Shaping a minibinder against a DUF3489 protein

A lone tryptophan sits on a loop at the binding site of our target, a DUF3489 domain-containing protein from Rhodobacterales. Next to it, a helix presents a histidine, small alanines and serines, and positively charged side chains.

Target sequence: MAISTQKRAPRSNAGAGGRITKKDQLIKLLGQKNGADIKAISDKFGWQLHSTRAALSGLRKAGYELDTQKLEGKPARYTILSIPPLAEVQLDAA

Starting minibinder, 63 residues: MSEEDEKEEIIDDMAKDEAFFRKVRRKLIEKGYPQYAGMGPKEMLRAAYDLILEFIDEEEEED

In silico complex, binder last:
């Protein structure tokens, strides 16, 4: 690559920064004002629909309260209604 | 009850995904749970459902 002669290291499994799990990314995605539909979640993480449903089930088990909007002819949409107390420390607004 | 029905529906869908339940079986053996790996696909997925939730979060077998 003549434009950039720098070595490529955009992916770092053991980089200096902390690793954000797919679970953490899902929580952030669902915390947005409109949440996300199940197909968008699946596409973002590269999951099958069944895996996405299981991950959402796991969040409920961990204490997250999820709102599920099911409109006829549309994918189910998920939004976080309530966050466990420990997760609030992670949300600090700088 | 919709939650028990949803769990069974998820398990049914997982069992249809041969690549998925084979991966789950392999991970169960690696994690020290071979007793689940000898079950049929649905029984394995049902019995180890909580472990499978953790496997989904760890989905980083290769880049």
């Amino acid at each position: 690559m003549a434009i950039s002669t720098q070595k490529r290291a955009p992916r770092s499994n053991a980089g200096a920064g902390g690793r954000i799990t797919k679970k953490d990314q899902l929580i952030k995605l669902l915390g947005q004002k409109n949440g996300a539909d199940i197909k968008a979640i699946s596409d973002k993480f590269g999951w099958q629909l069944h895996s996405t449903r299981a991950a959402l089930s796991g969040l409920r088990k961990a204490g997250y309260e999820l709102d599920t909007q099911k409109l006829e002819g549309k994918p189910a949409r998920y939004t976080i209604l309530s966050i466990p107390p420990l997760a609030e420390v992670q949300l600090d607004a700088a | 009850m919709s939650e028990e029905d949803e769990k069974e529906e998820i398990i049914d869908d997982m069992a249809k995904d041969e690549a998925f339940f084979r991966k789950v079986r392999r991970k169960l053996i690696e994690k020290g749970y071979p007793q689940y790996a000898g079950m049929g696909p649905k029984e394995m997925l049902r019995a180890a459902y909580d472990l499978i939730l953790e496997f989904i979060d760890e989905e980083e077998e290769e880049d």

All structures and effects here are computed, by comparing predicted interfaces, and none is measured. Each variant is made from the template, the best design so far, and mutations always refer to the binder.

At the start, binder helix 1 lies against target H50, R53 and A54, with binder D17 and F20 also meeting the histidine. Helix 3 reaches target K61, A54, S51, K23 and the tryptophan, W47.

We begin in helix 3 with D50->N and L53->V. D50 forms a salt bridge with target K61, and L53 rests on target A54. The modelled interaction is essentially unchanged, so the template stays. N50 only grazes the lysine, while V53 still covers the alanine, suggesting that this salt bridge is dispensable.

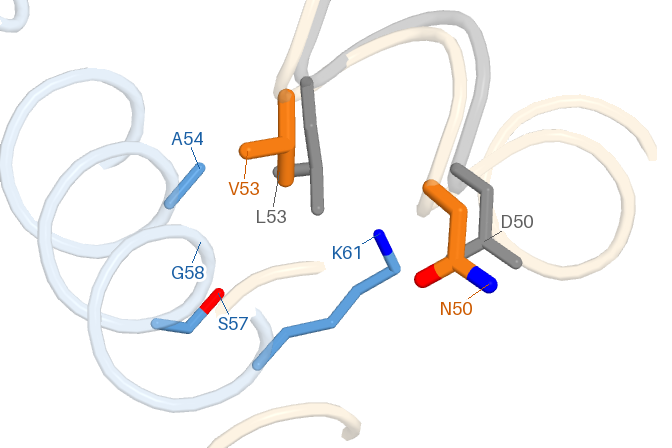
L53->V and D50->N near target A54, S57, G58 and K61, with old side chains gray, new ones orange and target residues blue. Dashes in these pictures mark polar contacts in a single prediction; only those that persist from model to model count as bonds in the text.

Next come L53->P and D57->E, replacing the leucine on target A54 and an aspartate hydrogen-bonded to the backbone of target K23. The pair is predicted to destabilize the complex. No reliable pose emerges. Proline lacks the amide hydrogen a helix needs, making it a likely cause, though its effect is not isolated.

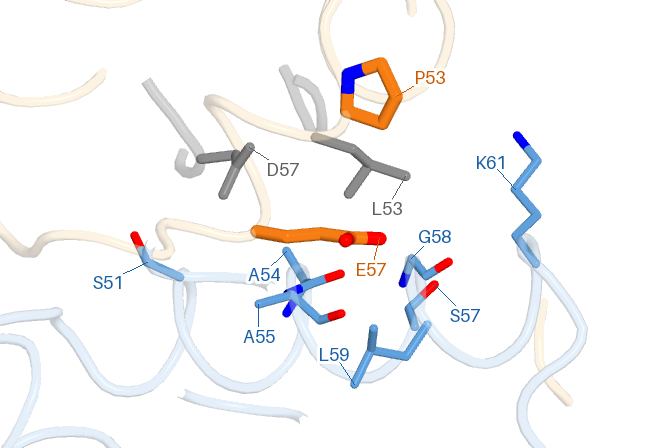
D57->E and L53->P laid onto the template's pose, near target S51, A54, A55 and K61.

E6->K reverses a helix 1 charge at the fringe of target R53, R60 and Y78, while F20->L removes a helix 2 ring that lies against target H50. The result is a large predicted loss, with the binder's placement uncertain. Lysine may be repelled by the arginines, and leucine may cover the histidine less well.

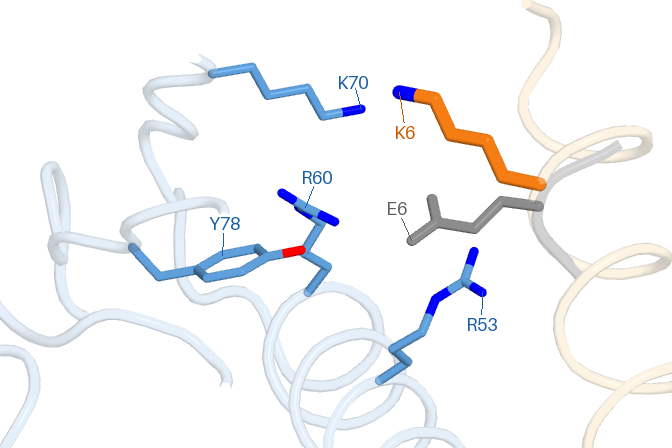
E6->K laid onto the template's pose, near target R53, R60, K70 and Y78.

I10->Y changes the helix 1 residue nestled against target R53 and A54, and D57->S changes the partner of the target K23 backbone. The modelled interaction gets much weaker. With no trustworthy pose, we can only infer that tyrosine is too bulky or serine too short.

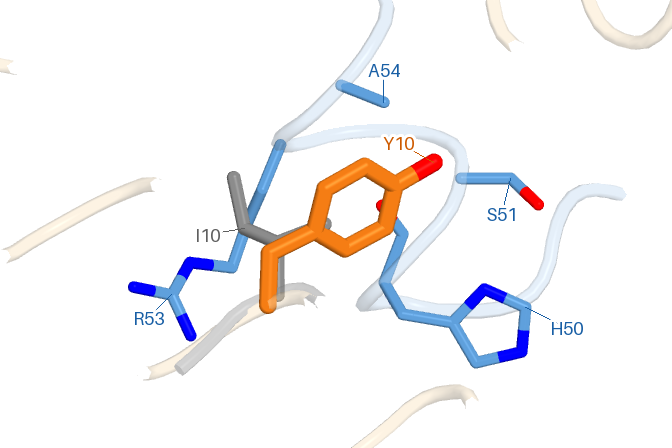
I10->Y laid onto the template's pose, near target H50, S51, R53 and A54.

Consider E9->D, M14->S and D50->P together. E9 pairs with target R53, M14 leans on target H50, and D50 pairs with target K61. This variant is predicted to destabilize the complex greatly and cannot be placed with confidence. Shorter side chains may miss their partners, and proline may distort helix 3.

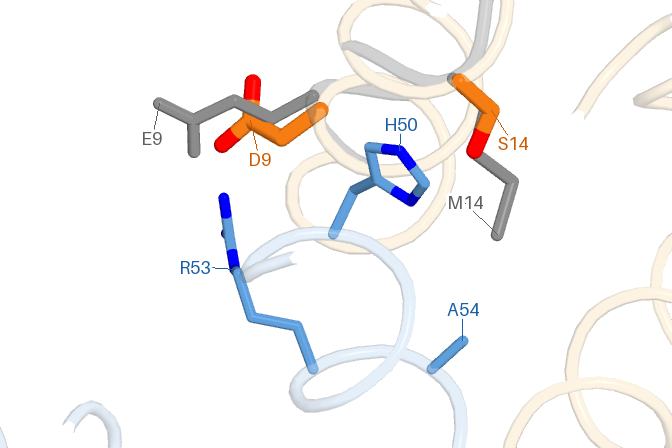
E9->D and M14->S laid onto the template's pose, near target H50, R53 and A54.

E60->L, late in helix 3, and D63->Q, in the tail, replace acids that make no lasting contact with the target. The outcome is a predicted gain, and this variant becomes the template. In a shifted pose, L60 lies against target K22, K23 and W47 and forms main-chain hydrogen bonds with both lysines, while Q63 brushes the loop around target R19. Elsewhere, binder E6 gains a salt bridge to target R53, although I56 leaves target W47 and S51 and D57 loses its backbone bond. Leucine probably suits the greasy surface formed by the tryptophan ring and the lysines' hydrocarbon stems, but the glutamine may also contribute.

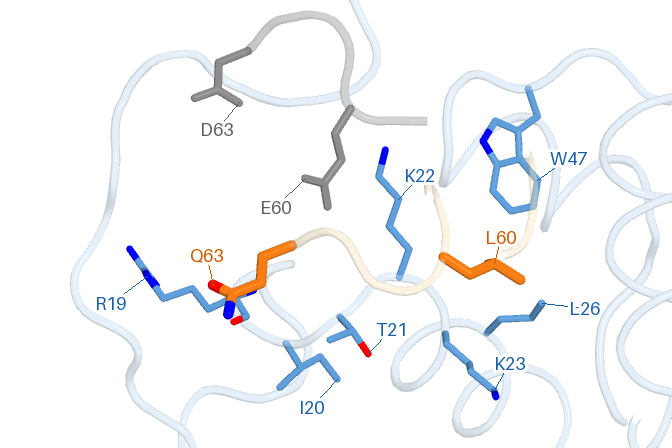
E60->L and D63->Q near target R19, K22, K23, L26 and W47, with the old binder laid onto the new pose.

Y49->I and E61->A alter residues in only glancing contact, Y49 with target A54 and S57, and E61 with target T21 and K23. A large predicted loss follows. Neither new residue holds a contact, and the binder moves, taking I10 off target A54. The faint original contacts do not explain so large an effect.

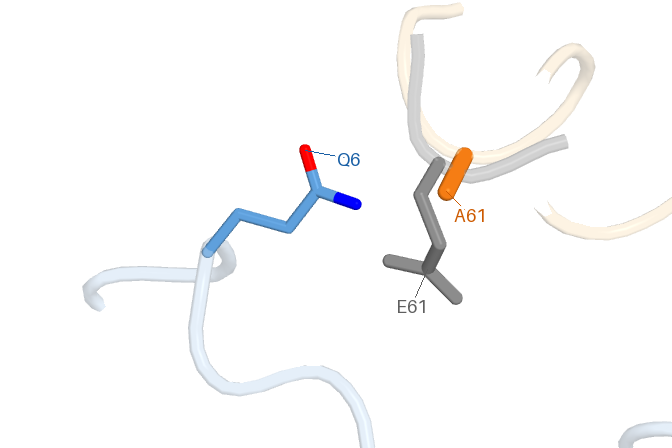
E61->A near target Q6, with the old binder laid onto the new pose.

Another variant combines Y49->T, E59->D and Q63->N. In the template, E59 forms a salt bridge with target K22 and a hydrogen bond with target W47, while Y49 and Q63 skim the surface. The modelled interaction becomes far weaker. None of the replacements engages steadily, and binder D50 and L53 lose their contacts with target K61 as the pose changes. Aspartate keeps the charge of glutamate but may lack the necessary reach.

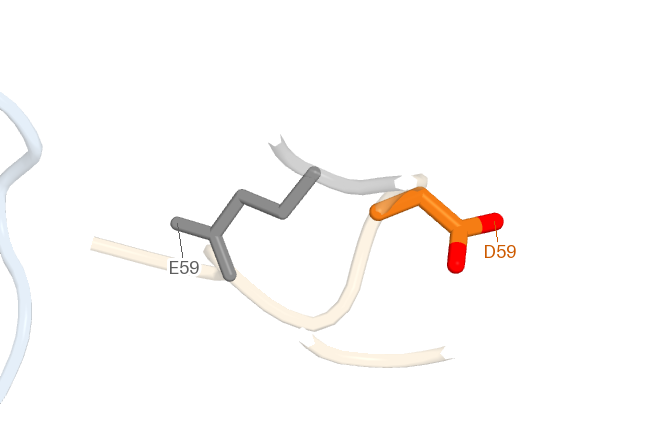
E59->D, with the old binder laid onto the new pose and no target residue near enough to draw.

Now take M1->D, D13->E and M14->H. M1 has no steady partner, D13 pairs with target R53, and M14 rests on target H50. Together they are predicted to destabilize the complex strongly. E13 and H14 both touch the target histidine, but the salt bridge at position 13 is gone, as is the hydrogen bond from binder D17. This cluster seems to depend on exact side-chain geometry.

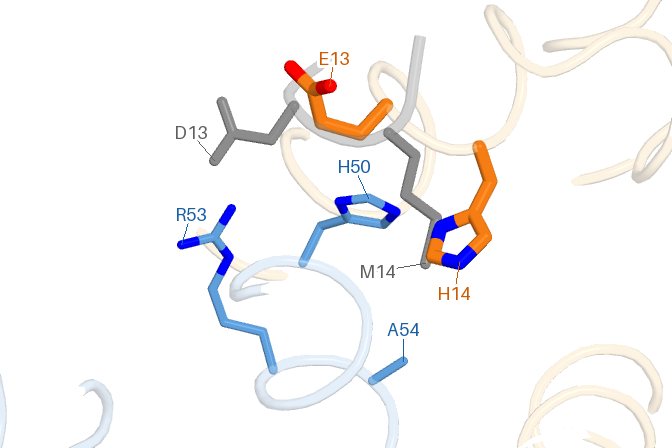
M14->H and D13->E beside target H50, R53 and A54.

I10->D and M14->L replace the hydrophobic residues covering target R53, A54 and H50. The predicted loss is large. D10 forms a salt bridge with the arginine and L14 still meets the histidine, but binder E6 and E9 lose their own bridges in the altered pose. The new acid may simply displace existing partners while giving up nonpolar contact with target A54.

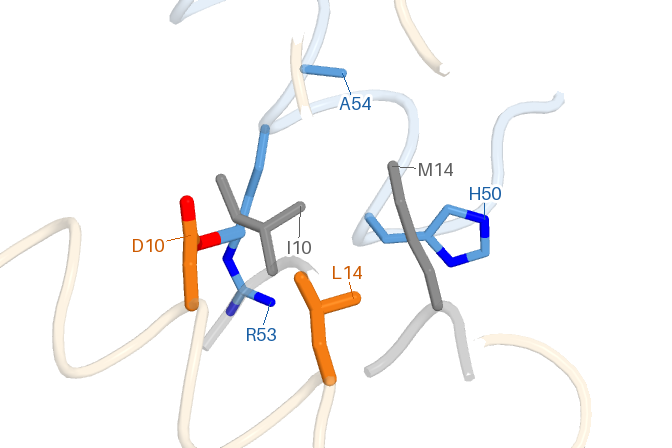
I10->D and M14->L beside target H50, R53 and A54.

I10->T comes with D17->L and D57->A. I10 sits on target R53 and A54, the loop residue D17 hydrogen-bonds to target H50, and D57 now only grazes target K23. The modelled interaction weakens sharply, leaving no dependable pose. Leucine's side chain cannot hydrogen-bond, and threonine offers less nonpolar surface than isoleucine, so either could contribute.

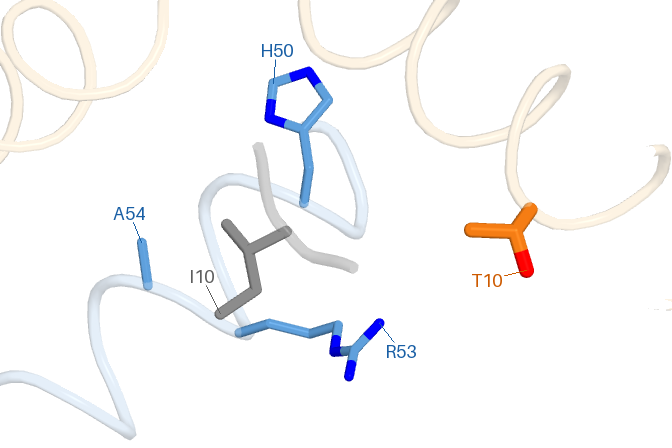
I10->T laid onto the template's pose, near target H50, R53 and A54.

E6->L and E59->I make two acids hydrophobic. E6 pairs with target R53, and E59 with target K22 and W47. This brings a large predicted loss. L6 hardly reaches the arginine, I59 finds no steady partner, and binder L60 loses its main-chain bond to target K22. Hydrophobicity apparently cannot replace a polar contact unless the new side chain meets the target.

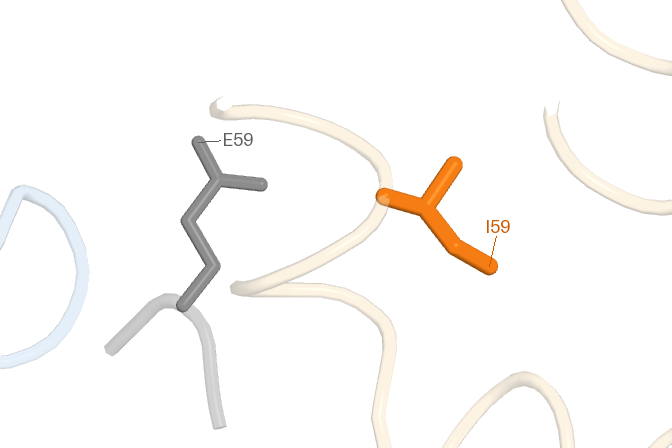
E59->I, with the old binder laid onto the new pose and no target residue within drawing range.

E6->W and E62->Y introduce aromatic rings. E6 bridges to target R53, while E62, in the tail, makes a main-chain hydrogen bond with target K22. The variant is predicted to destabilize the complex severely, and its pose is unresolved. Like the lysine and leucine variants, it fits a preference for an acid at position 6, although none changes that position alone.

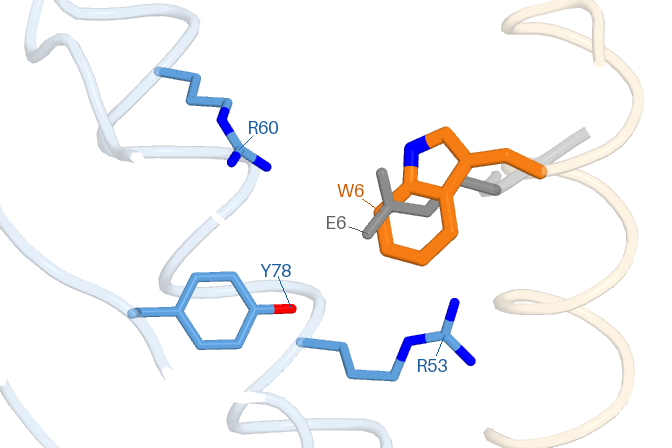
E6->W laid onto the template's pose, near target R53, R60 and Y78.

In helix 3, D50->E, L53->E and D57->N change the salt bridge to target K61, the leucine against target A54 and K61, and a light contact with target K23. The modelled interaction gets much weaker. E50 has no stable partner, yet E53 bonds to target S57 and K61, and N57 to the backbone of target A54. The binder shifts, however, breaking the bonds from D13 to target R53 and from D17 to target H50, which may outweigh the new ones.

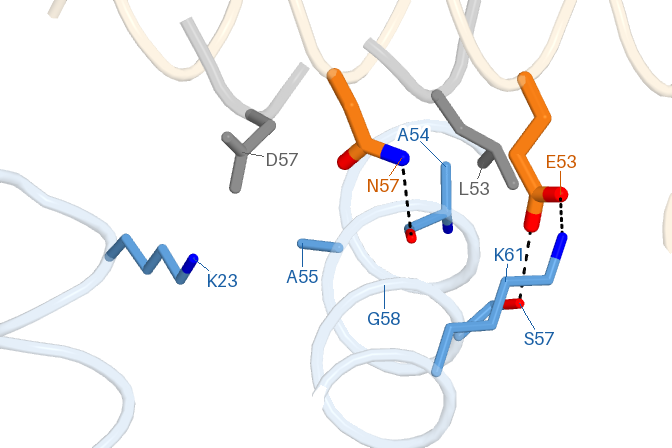
L53->E and D57->N among target K23, A54, S57 and K61.

L53->F, E61->F and E62->L add nonpolar bulk. L53 lies on target A54 and K61, E61 skims target T21 and K23, and E62 bonds to the target K22 backbone. The prediction is a large loss. F53 moves to target K23, A55 and G58, F61 settles on target W47 and S51, and L62 makes only faint contact. Binder L60 loses its hold on target K22, so the rings may favor a different, poorer arrangement.

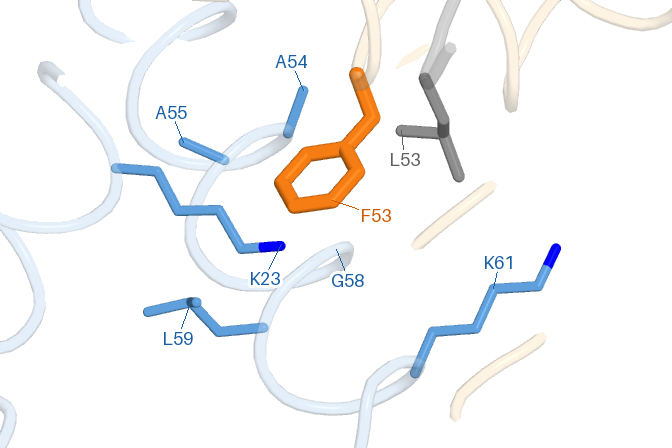
L53->F among target K23, A54, A55, G58 and K61.

I56->V trims a residue resting on target A55, and L60->E restores the original acid in place of the leucine against target K22, K23 and W47. The complex is predicted to be much less stable. V56 touches target S51 and A55, while E60 keeps to target W47 and hydrogen-bonds to target S51 but abandons both lysines. Binder E59 and E62 also lose their bonds to target K22, supporting the idea that leucine anchors this end of the binder.

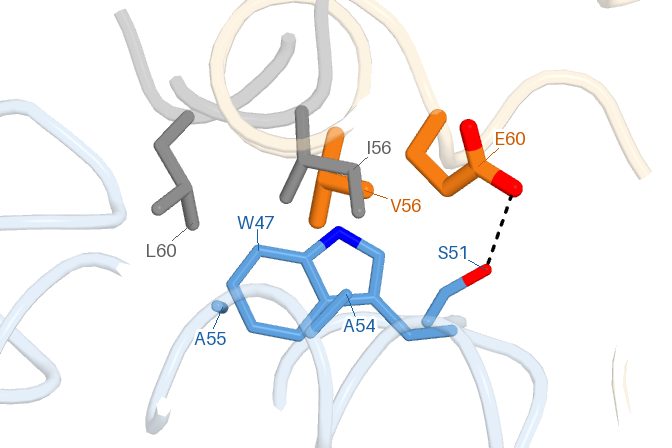
L60->E and I56->V near target W47, S51, A54 and A55, with the old binder laid onto the new pose.

M1->S, D50->N and E59->Y change the free first residue, the partner of target K61, and the acid bonded to target K22 and W47. The combination is predicted to stabilize the complex and becomes the template. S1 stays free and N50 only brushes its lysine, but Y59 lies against target K22 and W47, and binder L60 now reaches target L26. The tyrosine ring plausibly spans a gap that aspartate and isoleucine cannot, though the mutations are not tested separately.

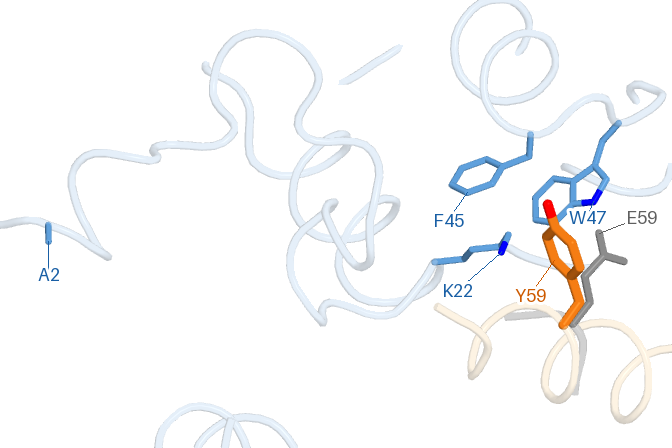
E59->Y beside target A2, K22, F45 and W47.

This is the best design overall. It carries M1->S, D50->N, E59->Y, E60->L and D63->Q, with a confidently modelled interface and a large predicted gain over the start.

Final sequence: SSEEDEKEEIIDDMAKDEAFFRKVRRKLIEKGYPQYAGMGPKEMLRAAYNLILEFIDEYLEEQ

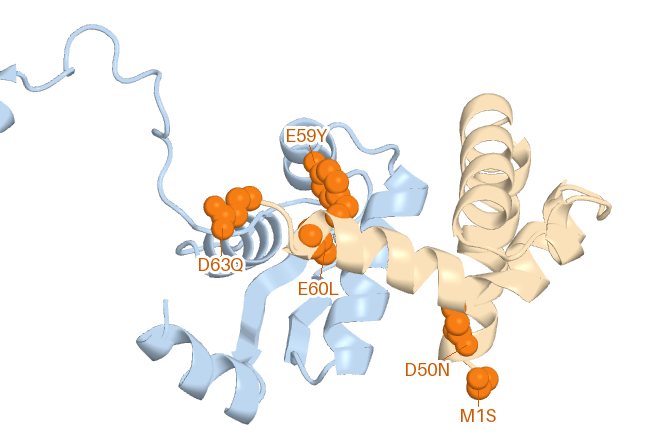
The final complex, with the target pale blue, the binder pale orange and side chains that differ from the start as orange spheres.

The predictions favor a binder that holds two patches at once. Around target H50 and R53, they favor acids at binder positions 6, 9 and 13 for the arginine, D17 to hydrogen-bond the histidine, and nonpolar I10, M14 and F20 alongside. Around target W47, K22 and K23, they favor tyrosine at 59 and leucine at 60, supported by main-chain hydrogen bonds and by acids at 57, 61 and 62. Between the patches, aliphatic side chains at 53 and 56 cover target A54 and A55, while binder position 50 need not be charged.

Since every variant carries several mutations, these preferences are inferences. The predictions argue against prolines in helix 3, against removing the acids around target R53, against charged or aromatic residues at 10 and 53, and against an acid at 60. Even the lightly engaged Y49 seems safer left alone, and a new contact appears to be worth little if it pulls the binder away from either patch.